Mutations in a minibinder against dephospho-CoA kinase

The target is dephospho-CoA kinase from Fusobacteriota.

Target sequence: MILGLTGGIASGKSTVSKRLKELGSYIIDADKISREVSDSLKVLKKLEQNFGPEIIDNGHLDRQKLREIVFENKEKRELLNEIMHPVIVKKIIEEIEKNREKELIILDIPLLYETGLEYLCDKVLVVCTDEEIQIERVKVRDGIEWKLAKKIIDAQMPLRKKINKADIYIENNGNLEELLKKVELIYREITK

Starting binder: EEEEEEEEESGYDKAFRILAEMMKAYQKAKEEGNEEKAEILEELIERYLENFPDHMIIELYLQ

All structures and binding effects described here are predicted by computation, not measured.

Candidate 1, p.Gln63Pro, changes the binder's C-terminal residue, whose backbone hydrogen-bonds to target Arg63. It is predicted to impair binding. Proline rests against target Asp31, Ser34 and Arg35, but the lost hydrogen bond probably matters more.

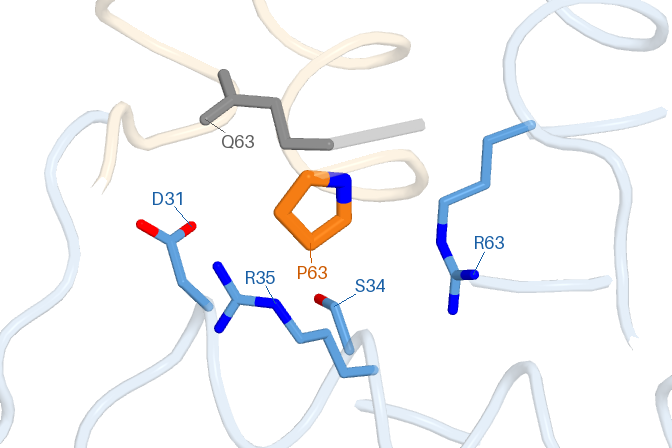
View of p.Gln63Pro with target Asp31, Ser34, Arg35 and Arg63 (old side chain gray, new orange, target residues blue). The close-ups each come from a single predicted structure, whose polar contacts are dashed; the description keeps to bonds found in a majority of the models.

Candidate 2 is p.Met23Trp/p.Ile58Glu. In helix 1, Met23 contacts target Ile144, Leu148, Lys151 and Ile152; in helix 2, Ile58 contacts target Arg77 and Leu80. Computed binding goes down. Trp23 reaches target Glu145 but loses Lys151 and Ile152, while Glu58 forms a salt bridge with Arg77 but leaves Leu80. Either loss of nonpolar packing could be responsible.

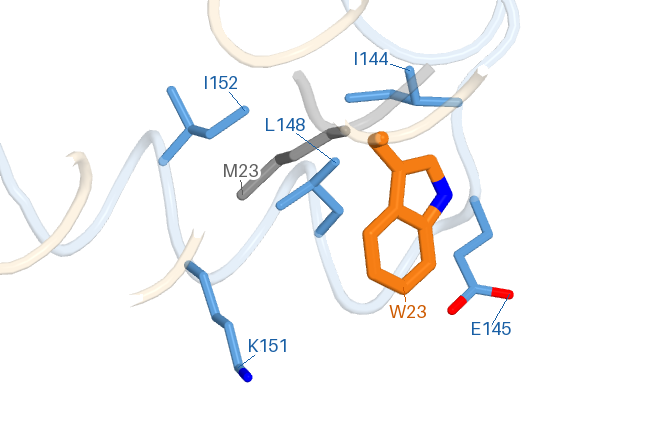
View of p.Met23Trp with target Ile144, Glu145, Leu148, Lys151 and Ile152.

Candidate 3, p.Asp13Trp/p.Ile58Glu, pairs the same Ile58 replacement with one at a helix 1 residue lacking steady target contact. The calculation disfavors it. Trp13 meets target Gly8 and Ile9, but Glu58 only grazes Val70, Arg77 and Leu80. The shared mutation suggests that this patch prefers a hydrophobic partner, though it is never tested alone.

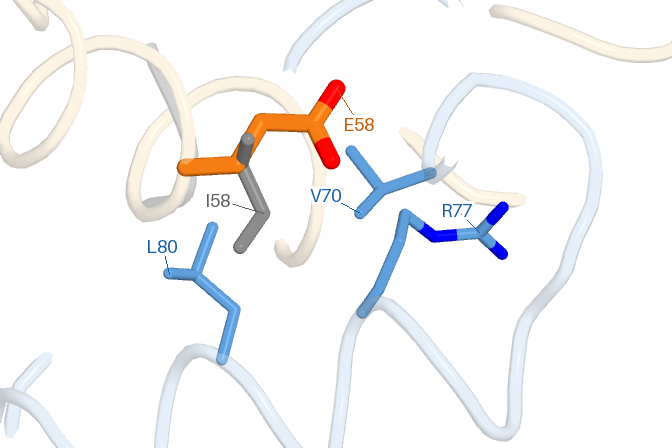
View of p.Ile58Glu with target Val70, Arg77 and Leu80.

Candidate 4 is p.Met23Ala/p.Lys24Arg/p.Leu49Ala/p.Leu60Phe. Beside Met23 and its hydrophobic patch, Lys24 touches target Ile144. In helix 2, Leu49 brushes target Ala155, and Leu60 contacts Leu111 and hydrogen-bonds through its backbone to Ser34. The combination is predicted to be very harmful, and no reliable bound arrangement emerges. Shortening two hydrophobic side chains may remove support from the interface or fold.

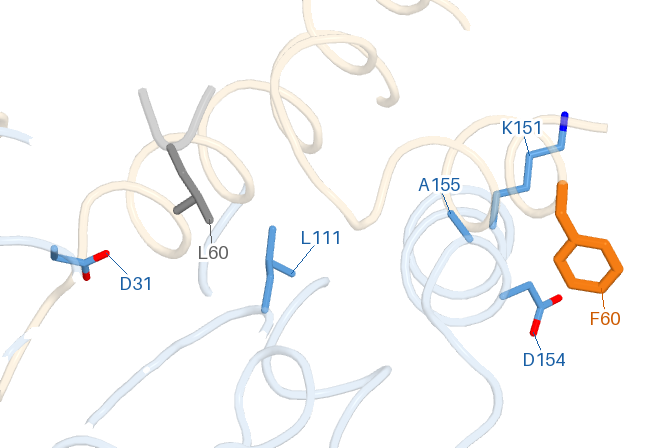
View of p.Leu60Phe, overlaid on the baseline pose, with target Asp31, Leu111, Lys151, Asp154 and Ala155.

Candidate 5 is p.Asp13Glu/p.Glu21Arg/p.Ile57Leu/p.Leu60Phe. Asp13 and Glu21 have no steady target partners, Ile57 touches target Thr115, and Leu60 sits at Ser34 and Leu111. Computed binding goes up, making this the baseline. The longer Glu13 forms a salt bridge with target Arg141, and Phe60 adds packing against Ala30, Ser34 and Ile88. Arg21 stays free, and Leu57 makes only glancing contact. The bridge and ring are plausible contributors, although neither is isolated.

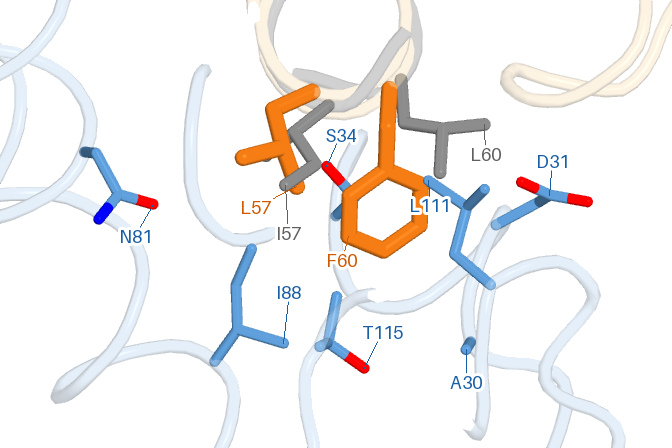
View of p.Leu60Phe/p.Ile57Leu with target Ala30, Asp31, Ser34, Asn81, Ile88, Leu111 and Thr115.

Candidate 6, p.Lys30Glu, reverses a helix 1 charge with no steady target partner. The mutation is predicted to be harmless but is not kept. Glu30 also finds no partner, which likely explains the tolerance.

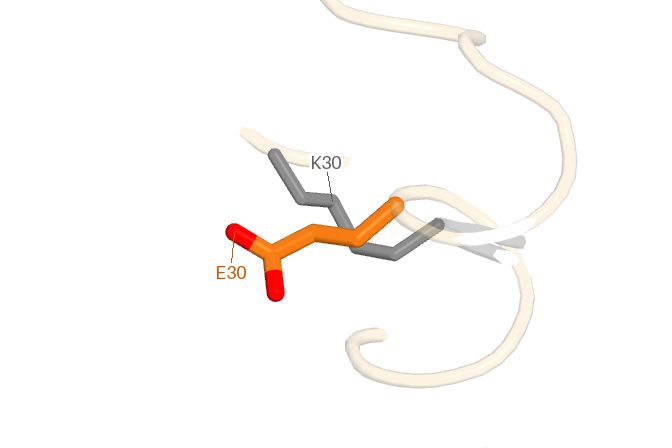
View of p.Lys30Glu, with no target residue near enough to draw.

Candidate 7 is p.Glu1Gln/p.Tyr12Glu. Terminal Glu1 is free, whereas Tyr12, early in helix 1, contacts target Gly8, Ile9, Pro110 and Leu111 and hydrogen-bonds to Gln156. Computed binding barely moves, and the baseline stands. Gln1 stays free and Glu12 retains only Pro110, so the tyrosine appears less important than its contacts imply.

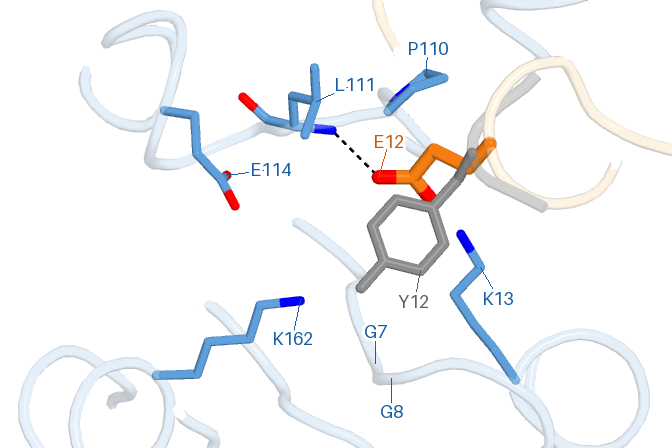
View of p.Tyr12Glu with target Gly7, Gly8, Lys13, Pro110, Leu111, Glu114 and Lys162.

Candidate 8 is p.Glu3Val/p.Arg17Gln/p.Met56Ala/p.Leu62Phe. Glu3 is free, and Arg17 forms a salt bridge with target Asp142 near the like-charged Arg141. Met56 touches target Leu111, and Leu62 lies against Arg63, Leu66, Arg67 and Leu80. The set is predicted to impair binding. Val3 and Gln17 have no steady partners, Ala56 scarcely reaches Leu111, and Phe62 keeps the leucine's contacts. The lost bridge or the bulkier ring may be responsible.

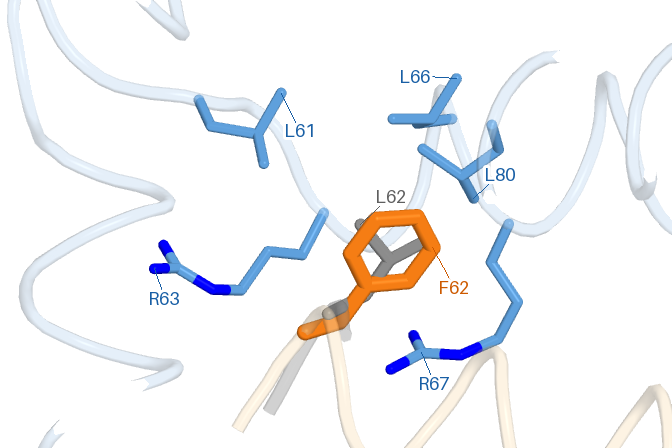
View of p.Leu62Phe with target Leu61, Arg63, Leu66, Arg67 and Leu80.

Candidate 9, p.Met56Ala, shortens only the side chain facing target Leu111. The calculation is indifferent, and the baseline stays. Alanine still touches Leu111 here, suggesting that a methyl group suffices and that candidate 8's decline involves its other mutations.

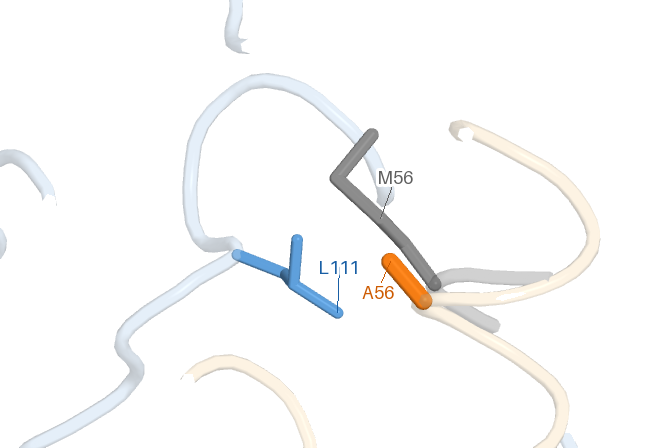
View of p.Met56Ala with target Leu111.

Candidate 10, p.Asp54Trp, replaces a helix 2 residue salt-bridged to target Arg77. Computed binding is about the same, so Asp54 remains. Tryptophan lies against target Arg77, Glu78 and Asn81, perhaps offsetting the lost charge pair with broader contact.

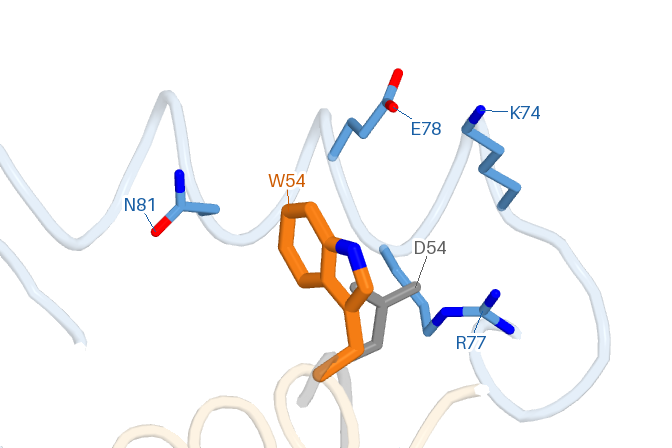
View of p.Asp54Trp with target Lys74, Arg77, Glu78 and Asn81.

Candidate 11, p.Tyr12Asn/p.Phe60Tyr, alters the ring near target Pro110 and the ring contacting Ala30, Ser34, Ile88 and Leu111. The pair is predicted to be harmless and is not adopted. Asn12 keeps target Pro110 and Leu111, while Tyr60 loses Ile88 but hydrogen-bonds to the Ala30 backbone. Either aromatic residue seems workable at binder position 60.

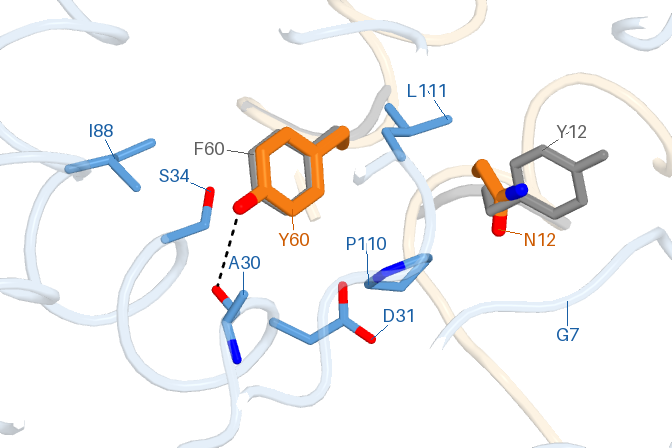
View of p.Phe60Tyr/p.Tyr12Asn with target Gly7, Ala30, Asp31, Ser34, Ile88, Pro110 and Leu111.

Candidate 12 is p.Phe16Ser/p.Lys24Arg, both in helix 1. Phe16 contacts target Ile9, Ile152 and Gln156, and Lys24 touches Ile144. The calculation favors the pair, which becomes the baseline. Ser16 keeps Ile9 and hydrogen-bonds to target Arg141, while Arg24 hydrogen-bonds to the Asp142 backbone. Binder Glu13 also gains a bond to the target Ala10 backbone, and binder Phe52 reaches Ile9. These interactions may together outweigh the lost ring.

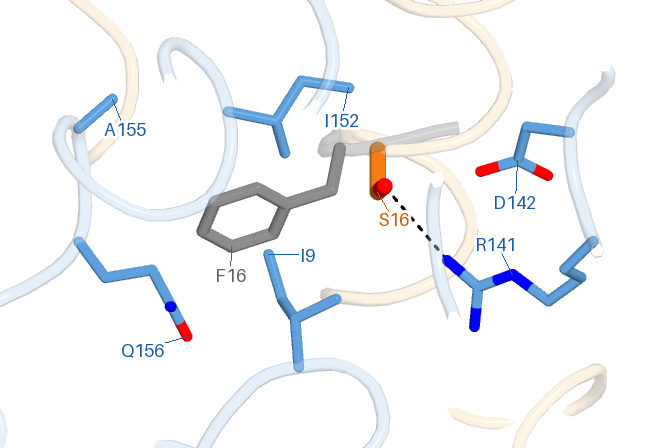
View of p.Phe16Ser with target Ile9, Arg141, Asp142, Ile152, Ala155 and Gln156.

Candidate 13 is p.Pro53Glu/p.Met56Ala. Within helix 2, Pro53 skims target Ala155 and Met56 touches Leu111. The pair is predicted to improve binding and is carried forward. Glu53 contacts target Glu114, and Ala56 only grazes Leu111. Since alanine alone was neutral on the previous baseline, replacing proline probably contributes, perhaps by regularizing the helix rather than through contact between like charges.

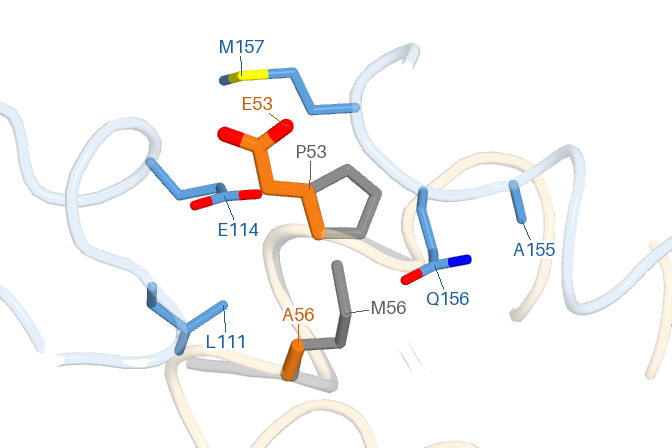
View of p.Met56Ala/p.Pro53Glu with target Leu111, Glu114, Ala155, Gln156 and Met157.

Candidate 14 is p.Arg47His/p.His55Tyr. In helix 2, Arg47 forms a salt bridge with target Glu72, and His55 contacts Phe71 and Arg77. With computed binding nearly unchanged, the baseline holds. His47 touches Phe71 and Glu72, while Tyr55 adds hydrogen bonds to Arg77 and the Glu72 backbone, possibly compensating for the bridge.

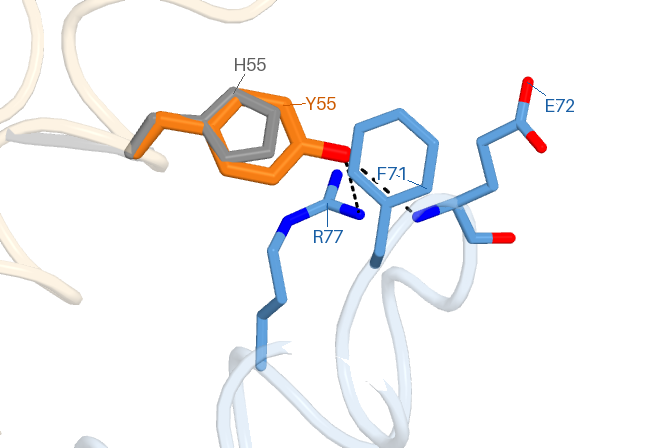
View of p.His55Tyr with target Phe71, Glu72 and Arg77.

Candidate 15 is p.Gly11Thr/p.Glu53Val. Gly11, at the start of helix 1, lightly touches target Asp31, and Glu53 contacts Glu114. These mutations are predicted to be harmful. Thr11 hydrogen-bonds to Asp31 and Val53 keeps Glu114, so their contacts offer little explanation. Both are beta-branched and may suit the local backbone poorly.

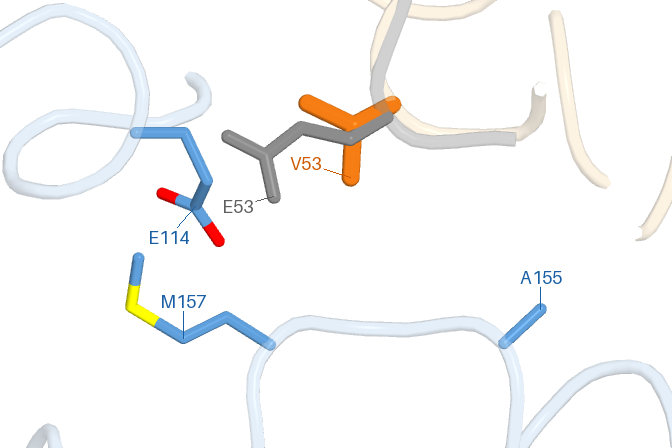
View of p.Glu53Val with target Glu114, Ala155 and Met157.

Candidate 16, p.Leu19Pro, changes a helix 1 residue resting on target Ile152. Computed binding goes up, and the mutation is kept. Proline retains Ile152, binder Gly11 gains a backbone hydrogen bond to target Asp31, and binder Tyr12 regains Gly8 and Pro110. Proline usually disturbs helices; a subtle repositioning may help here, but the contacts do not establish why.

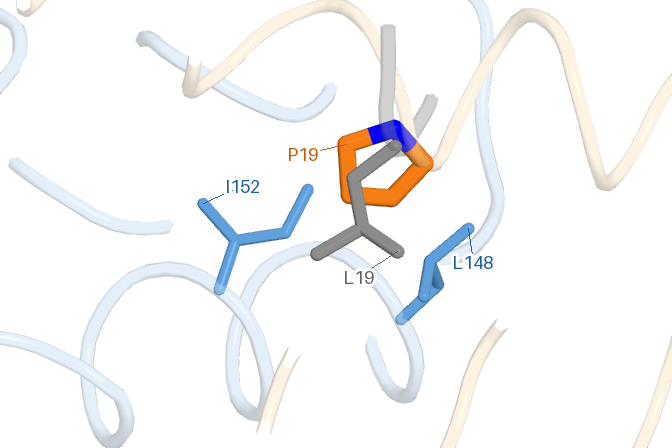
View of p.Leu19Pro with target Leu148 and Ile152.

Candidate 16 is the best design overall, with a confidently modelled interface and predicted binding far better than at the start.

Final binder: EEEEEEEEESGYEKASRIPARMMRAYQKAKEEGNEEKAEILEELIERYLENFEDHALIEFYLQ

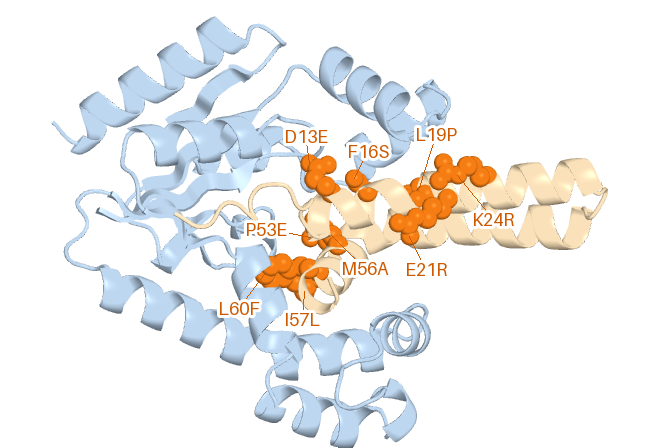
The final complex, with target pale blue, binder pale orange and side chains differing from the start as orange spheres.

Against this target, the predictions favor a hydrophobic end to binder helix 2: Ile58 against target Val70 and Leu80, an aromatic residue at position 60 near Ala30 and Ser34, and the unvaried Tyr61 and smaller-than-phenylalanine Leu62 around Leu80. Binder Gln63 adds polar contacts with target Asp31, Arg35 and Arg63. In helix 1, they favor Glu13, Ser16 and Arg17 facing target Arg141 and Asp142, Pro19 against Ile152, and Met23 against Leu148. Glutamate is preferred to proline at binder position 53, while positions 12, 30, 54 and 56 tolerate the replacements tried.

The calculations argue against proline at binder position 63. They also caution against glutamate at 58, alanine or tryptophan at 23, glutamine at 17, phenylalanine at 62, and threonine at 11 with valine at 53, although these were evaluated only in combinations.